Student: A tryptophan sits on a strand of our target, an ARD/ARD' family protein from Staphylococcus, among both greasy and charged neighbours. How does a nanobody fit such a site?

Target: MKLYYYNRKKETDNLNLISKILSEYGINSGKFDLKKTEYSVLDNSLPENTRIDLMDSYKNLERNFSNLNGFRRDLVILTKDFKYTNFILDKFSPIHFHFENEYWYLLDGKCEFGFLLNDGNKILVTLEKGEFLQVPECAWQWFDLTEDKNMAAIRYFYKTEKSPTKIEIDIG

Starting nanobody: QVQLVESGGGLVQAEGSLRLSCLVSGDTFDISILGWYRQAPGKQREFVARIYANGSAYYADSVRGRFTISKDNSKKTLYLQMGSLQPEDTAVYYCRLRDLGGYWGQGTQVTVSS

This is the structural model for those sequences.
């Protein structure tokens, strides 16, 4: 995991420091144990039953979320050769927020989350294989892929009682 | 308001060199993440190079060792020095500024003849 601090032009890959910094903004992060598979998780052609079995192999993680309001899960696979990858990136690379809490568990590859923090600071978090990142509800964010343009993640979604409305930042 | 204007595209022979420039308007050039992307005919837009405010640079595998990204904060200009050009480098090249999401330039055509 890498944290880049825009306003300070600084970066760190110290996981303990990153987790402490992010937790002060209500962003949980850490590591998890990967399951072995006989197939590549970076394969967009995986059958639906294989995708379900893959998510089910992480039931120990799912238990943290399965009793929460509005719980759902999915599997996201984005690759260079997937025809919808650029469409998805163009949709989520502008600044936005969601009304759901999200946890991203990266099974393979890399991705990037930008955050506009409540103190006006901006950060970029590079999420790597075997790492998880919380994306809090109503956090101003943007999403991108690294130069490799490959990632696979399990996502867990839940809502709190205080699901806020989408707010657009005036940046012009 | 951020505006990006690419220049320096054109026709060049294989093994030739070309330098692209991107003039950026706006106050955040110095702290922003800047990059070059390209789109070849019939293909999706792809990453070429990225530079962080601290000067750290990253490259796609297909261009590593041939292309160099750099910037001049005083001129608010991003550069791409392209060497050892091949026909497969033919594309529209876009500059990108990443601050509160991303901003794109209009693109500049690079054509490499065999």
């Amino acid at each position: 995991m890498k944290l880049y601090y825009y306003n300070r032009k600084k970066e760190t890959d110290n996981l303990n420091l990153i987790s402490k910094i992010l937790s002060e903004y209500g962003i949980n992060s850490g590591k998890f144990d990967l399951k072995k598979t006989e197939y590549s998780v970076l394969d967009n052609s995986l059958p639906e039953n294989t995708r379900i079995d893959l998510m089910d192999s992480y039931k120990n993680l799912e238990r943290n979320f399965s009793n929460l309001n509005g719980f759902r899960r999915d599997l996201v696979i984005l690759t260079k050769d997937f025809k919808y990858t650029n469409f998805i990136l163009d949709k989520f690379s502008p600044i936005h927020f969601h009304f759901e809490n999200e946890y991203w568990y990266l099974l393979d590859g890399k991705c990037e989350f930008g955050f506009l923090l409540n103190d006006g600071n901006k950060i970029l978090v590079t999420l790597e294989k075997g790492e998880f990142l919380q994306v809090p509800e109503c956090a101003w964010q943007w999403f991108d892929l690294t130069e490799d343009k490959n990632m696979a993640a399990i996502r867990y979604f839940y809502k709190t009682e205080k699901s806020p409305t989408k707010i657009e930042i005036d940046i012009g | 308001q951020v505006q990006l204007v690419e220049s320096g595209g054109g026709l060049v022979q294989a093994e030739g060199s070309l330098r692209l420039s991107c003039l950026v308007s706006g106050d955040t050039f110095d702290i922003s993440i800047l990059g070059w992307y390209r789109q070849a005919p019939g293909k999706q837009r792809e990453f070429v190079a990225r530079i962080y405010a601290n000067g750290s640079a990253y490259y796609a595998d297909s261009v590593r060792g041939r292309f160099t990204i750099s910037k001049d904060n005083s001129k608010k200009t991003l550069y791409l020095q392209m060497g050892s050009l091949q026909p497969e480098d033919t594309a529209v090249y876009y500059c990108r500024l990443r601050d509160l999401g991303g901003y794109w330039g209009q693109g500049t055509q690079v054509t490499v003849s065999s």

Tutor: Every structure and outcome here is computed rather than measured. Each step makes substitutions in the parent, the best nanobody so far. Numbering runs sequentially along each chain, without an antibody scheme.

Student: Does Ile33Thr, in CDR1, enhance binding?

Tutor: No, it is predicted to reduce binding. Isoleucine rests against target Tyr4 and Tyr6, whereas the variant has no reliable pose. Smaller, polar threonine probably suits those rings less well.

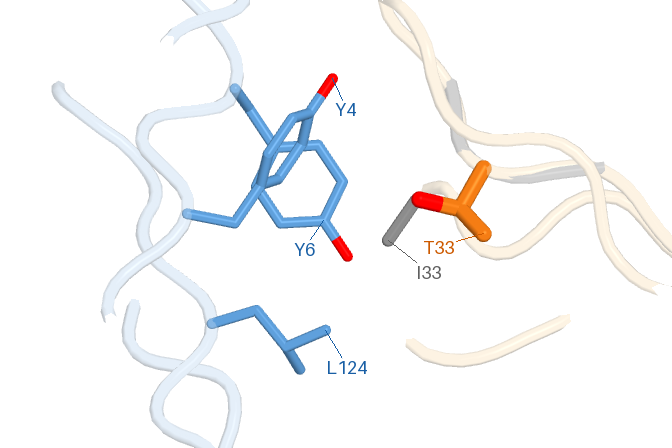
Ile33Thr overlaid on the parent's pose near target Tyr4 and Tyr6, with the old side chain gray, the new one orange and target residues blue. In every panel, a dashed line is a polar contact in that particular model; a bond that most other predictions lack is treated as absent in the text.

Student: Could Leu100Tyr, in CDR3, give a tighter hold?

Tutor: Yes, a far tighter predicted hold, so this becomes the parent. Leucine touches target Ile95, Leu116, Lys122 and Trp142, our tryptophan. Tyrosine trades Leu116 for Ile171, hydrogen-bonds to Lys122 and pairs its backbone with Ile95. A ring with a polar tip seems to suit this mixed surface.

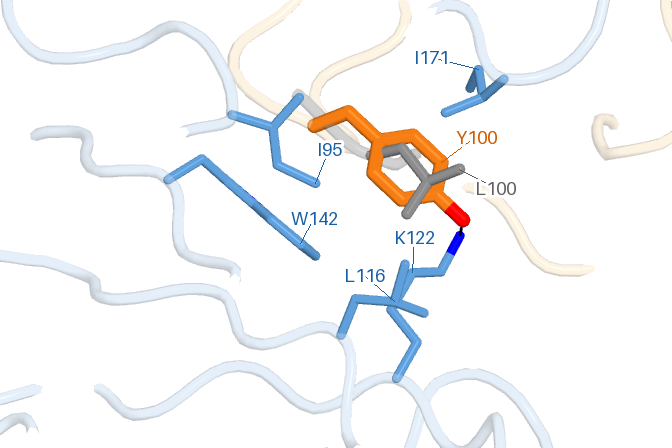
Leu100Tyr among target Ile95, Leu116, Lys122, Trp142 and Ile171.

Student: Would you keep Asn54Ser, in CDR2, or drop it?

Tutor: Drop it; predicted binding suffers. Asparagine lies against target Lys9, while serine, probably too short, only grazes Lys9 and Tyr4.

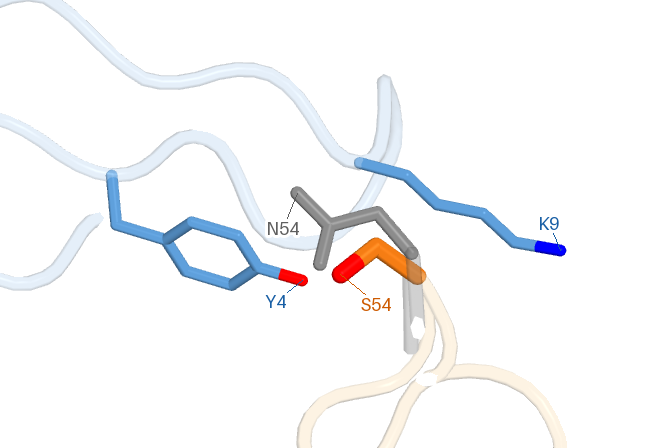
Asn54Ser near target Tyr4 and Lys9.

Student: Comment on whether Ala53Gly, next door, favours binding.

Tutor: It strongly favours binding in the model and is carried forward. The parent's alanine touches target Lys9; glycine instead makes a backbone hydrogen bond to target Tyr4. Losing the methyl may let the loop settle against that strand.

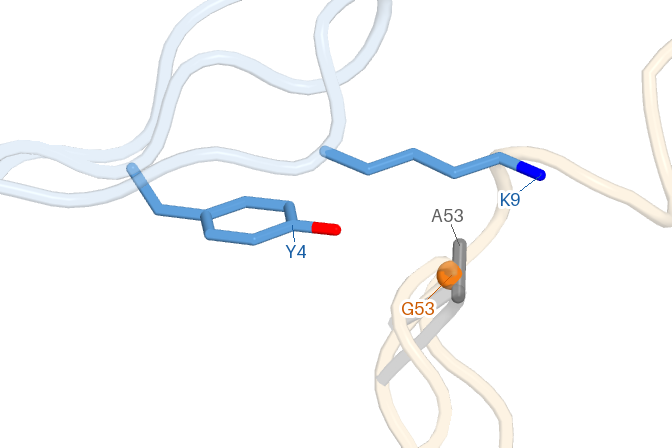
Ala53Gly beside target Tyr4 and Lys9.

Student: Do Gly53Tyr, Arg98Ala and Tyr100His together enhance binding?

Tutor: No, predicted binding falls sharply, and no dependable pose emerges. The glycine and tyrosine both go, as do binder Arg98's salt bridges to target Glu112 and Asp144. This step cannot apportion the blame.

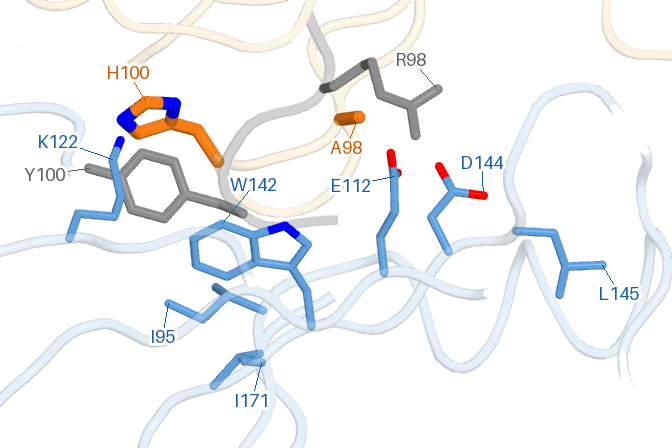
Tyr100His and Arg98Ala with target Ile95, Glu112, Lys122, Trp142 and Asp144.

Student: Could Asp30Ser, Tyr58Thr and Arg98Tyr tighten the hold?

Tutor: Yes, the modelled hold is tighter, giving a new parent. In CDR1, serine hydrogen-bonds to target Lys9, which aspartate only brushed. Position 58, in CDR2, stays marginal. Binder Tyr98 gives up arginine's salt bridges and merely skims target Trp142 and Asp144. Those bridges appear dispensable, though no single substitution can take the credit.

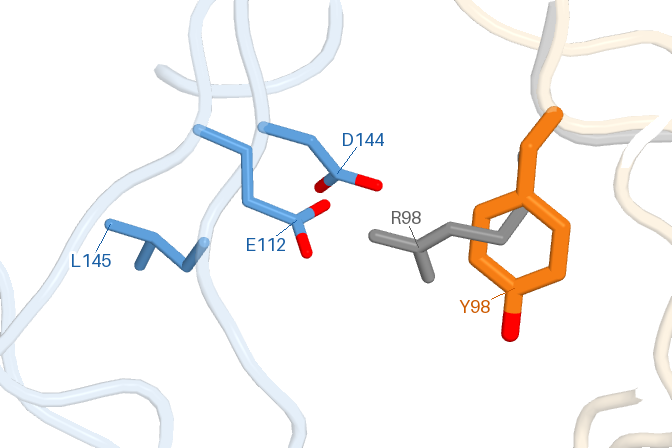
Arg98Tyr near target Glu112, Asp144 and Leu145.

Student: Would you keep Tyr103Thr, in CDR3?

Tutor: Either way; predicted binding hardly shifts, so the parent stays. Tyrosine hydrogen-bonds to the backbone of target Gly172, and threonine finds no lasting partner. That bond to the chain's end probably contributes little.

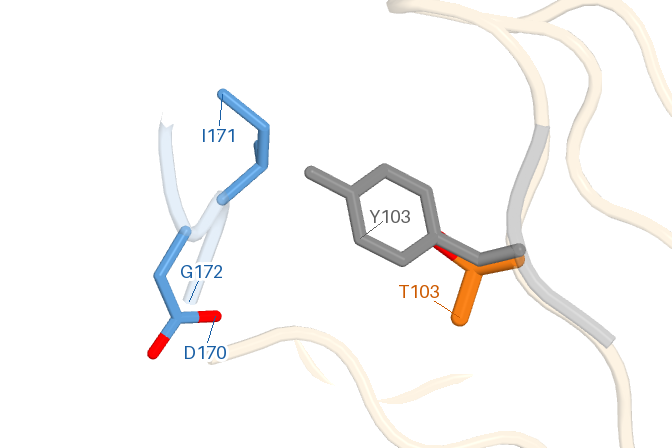
Tyr103Thr beside target Asp170, Ile171 and Gly172.

Student: Do Tyr52Asp, Tyr100Pro and Gly101Asn favour or disfavour binding?

Tutor: They strongly disfavour it in the prediction. The nanobody docks differently, with its Pro100 and Asn101 around target Gly26, and position 52 loses its packing on target Tyr4. Proline has no backbone NH, which might upset the pairing with target Ile95, but its effect isn't isolated.

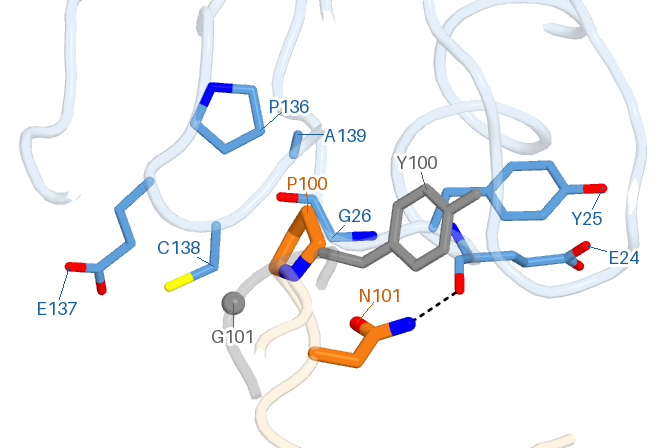
Tyr100Pro and Gly101Asn near target Glu24, Tyr25, Gly26 and Pro136, with the old binder laid onto the new pose.

Student: Does Asp99Phe, in CDR3, enhance binding?

Tutor: No, computed binding is much reduced. Aspartate touches target Tyr6 and forms a salt bridge with target Lys122. Phenylalanine only leans on that lysine, the pose shifts, and binder Ile31 loses target Tyr6 and Asn7. The charge pair probably helps position the nanobody.

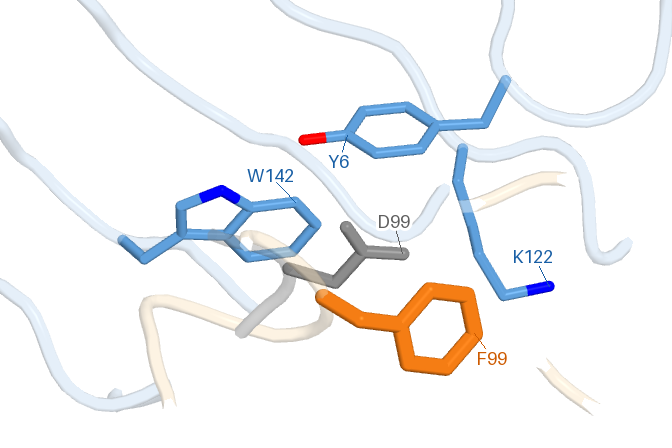
Asp99Phe with target Tyr6, Lys122 and Trp142.

Student: Could Ile31Leu, Tyr100Arg and Tyr103Trp give a tighter hold?

Tutor: No, a far looser one is expected. Leucine at 31 exchanges target Tyr6 for Lys9, and tryptophan at 103 loses the bond to target Gly172. Arginine keeps target Ile95 and Trp142 but loses Lys122 and Ile171. Repulsion from the lysine is plausible, though the substitutions can't be separated.

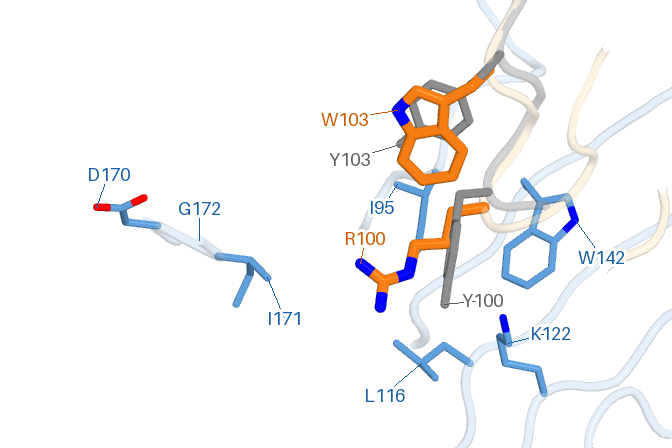
Tyr100Arg and Tyr103Trp with target Ile95, Lys122, Trp142, Ile171 and Gly172.

Student: Keep or drop Tyr100Gly?

Tutor: Drop it; modelled binding suffers. The backbone bond to target Ile95 survives, but the ring's packing and the hydrogen bond to target Lys122 vanish. New hydrogen bonds elsewhere apparently don't compensate.

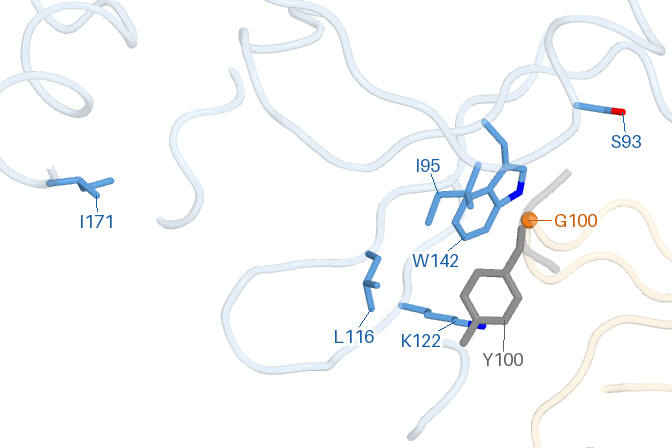
Tyr100Gly among target Ile95, Lys122, Trp142 and Ile171.

Student: Comment on Ile31Thr, Asn54Trp and Asp99Phe together.

Tutor: They heavily disfavour predicted binding, leaving no trustworthy pose. In the parent, these positions touch target Tyr6, Asn7, Lys9 and Lys122. Asp99Phe is costly alone, so we learn little about the other two.

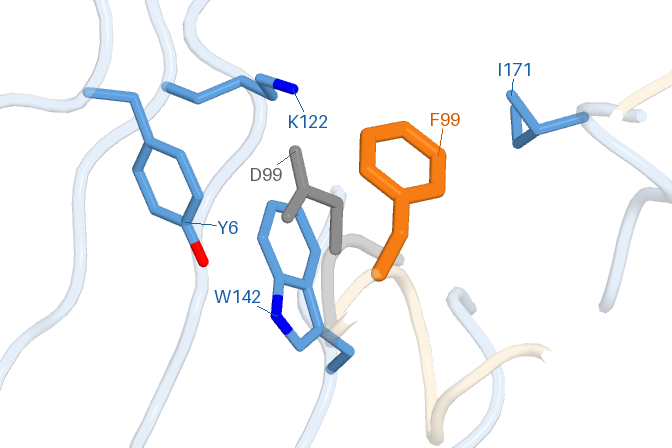
Asp99Phe overlaid on the parent's pose near target Tyr6, Lys122 and Trp142.

Student: Does Asn54Pro enhance binding?

Tutor: No, a large reduction is predicted. In this parent, asparagine both touches target Lys9 and hydrogen-bonds to its backbone. Proline packs against target Tyr4 and Lys9 without that bond, and binder Ser30 loses its own bond to Lys9. The rigid ring may also reshape the loop.

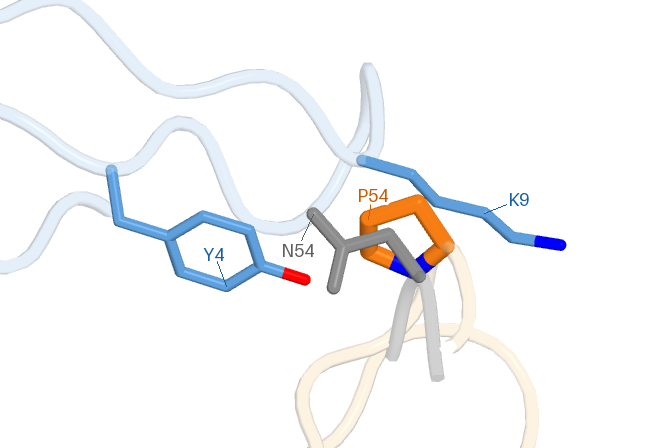
Asn54Pro beside target Tyr4 and Lys9.

Student: Could Arg50His, in CDR2, tighten the hold?

Tutor: No, the computed hold is far looser. Arginine forms a salt bridge with target Glu112, while the variant has no convincing pose. Histidine, shorter and mostly neutral, probably cannot replace that link.

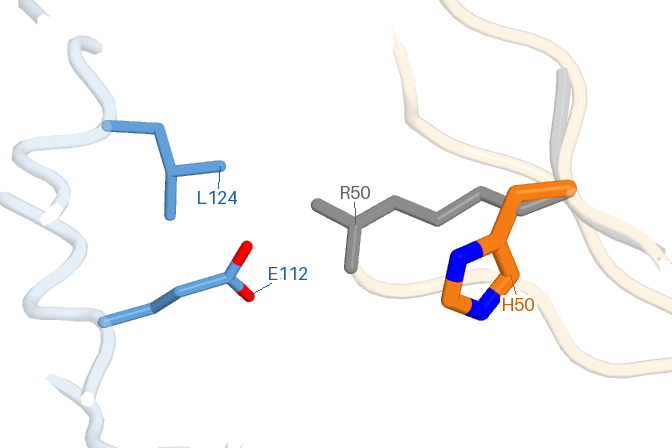
Arg50His overlaid on the parent's pose near target Glu112 and Leu124.

Student: Would you keep Asn54Gly, Tyr98Arg and Tyr100Leu?

Tutor: Drop them; predicted binding suffers badly. Arginine regains salt bridges to target Glu112 and Asp144, but glycine scarcely reaches target Lys9, and leucine loses the hydrogen bonds to target Ile95 and Lys122. The restored charge pairs seem unable to offset those losses.

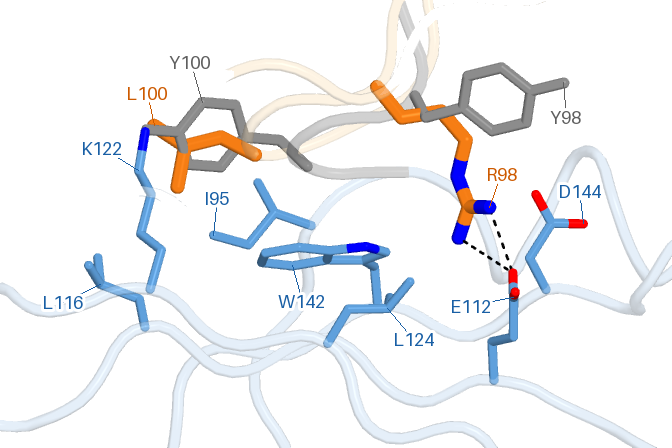
Tyr100Leu and Tyr98Arg with target Ile95, Glu112, Lys122, Trp142 and Asp144.

Student: Does Tyr100Gln favour or disfavour binding?

Tutor: It strongly disfavours binding in the model. Glutamine retains the backbone pairing and touches target Ile95 and Trp142, but misses Lys122 and Ile171. The contacts don't explain why it fares worse than glycine.

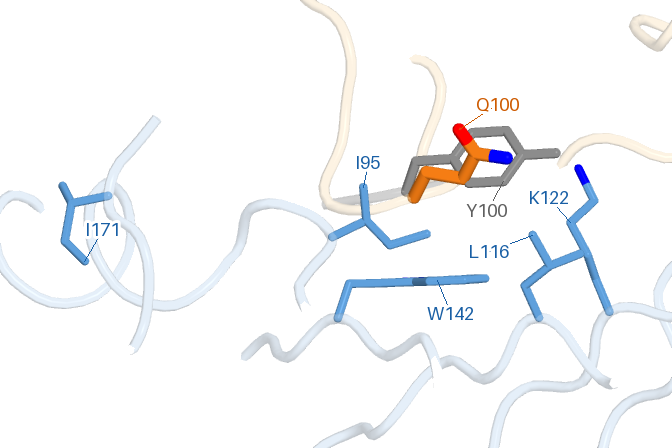
Tyr100Gln among target Ile95, Lys122, Trp142 and Ile171.

Student: Does Tyr100His alone enhance binding?

Tutor: No, predicted binding is reduced, though less than with glutamine. Histidine keeps the backbone pairing and lies against target Ile95, Lys122 and Trp142. It lacks the hydrogen bond to Lys122 and the contact with Ile171, suggesting that tyrosine's reach and hydroxyl matter.

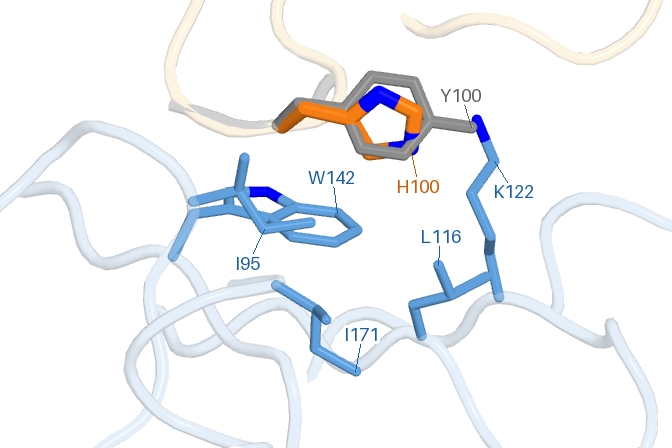
Tyr100His among target Ile95, Lys122, Trp142 and Ile171.

Student: Could Ile33Arg, Arg96Phe and Tyr103Trp give a tighter hold?

Tutor: No, a far looser hold is predicted, with no credible pose. A charge replaces the isoleucine facing target Tyr4 and Tyr6, binder Arg96's salt bridge to target Asp144 goes, and so does the tyrosine bonded to target Gly172. Their separate costs are unknown.

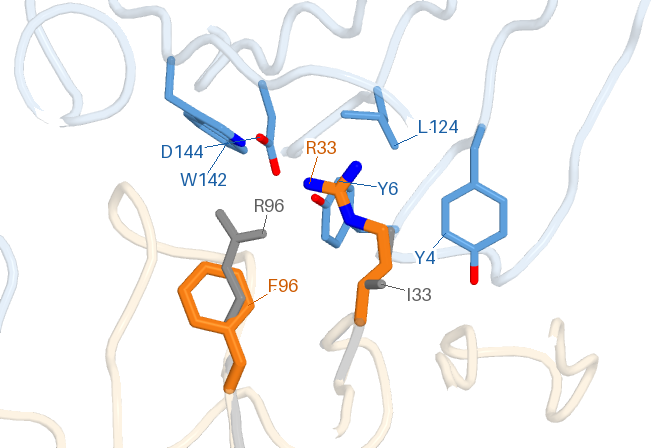
Ile33Arg and Arg96Phe overlaid on the parent's pose near target Tyr4, Tyr6, Trp142 and Asp144.

Student: Which design comes out best?

Tutor: The one carrying Asp30Ser, Ala53Gly, Tyr58Thr, Arg98Tyr and Leu100Tyr. It is predicted to bind far better than the start, with a confidently modelled interface.

Final nanobody: QVQLVESGGGLVQAEGSLRLSCLVSGDTFSISILGWYRQAPGKQREFVARIYGNGSATYADSVRGRFTISKDNSKKTLYLQMGSLQPEDTAVYYCRLYDYGGYWGQGTQVTVSS

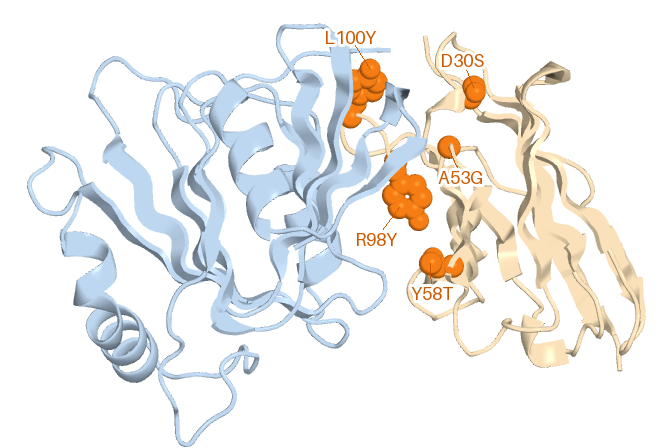
The final complex, with the target pale blue, the binder pale orange and side chains that differ from the start as orange spheres.

Student: So what does this target want from a binder?

Tutor: The predictions favour tyrosine at binder position 100, packed among target Ile95, Trp142 and Ile171 and hydrogen-bonded to Lys122. They favour opposite charges nearby: binder Asp99 for target Lys122, and binder Arg50 for target Glu112. Binder Arg96 pairs with target Asp144 too, although it is never changed alone.

Around target Tyr4, Tyr6 and Lys9, they favour hydrophobic isoleucine at binder position 33, tiny glycine at 53 and hydrogen-bonding asparagine at 54. Position 103 tolerates threonine, and 98 appears not to need a charge. They argue against threonine at 33, histidine at 50, serine or proline at 54, a bulky neutral ring at 99, and every alternative to tyrosine tried at 100.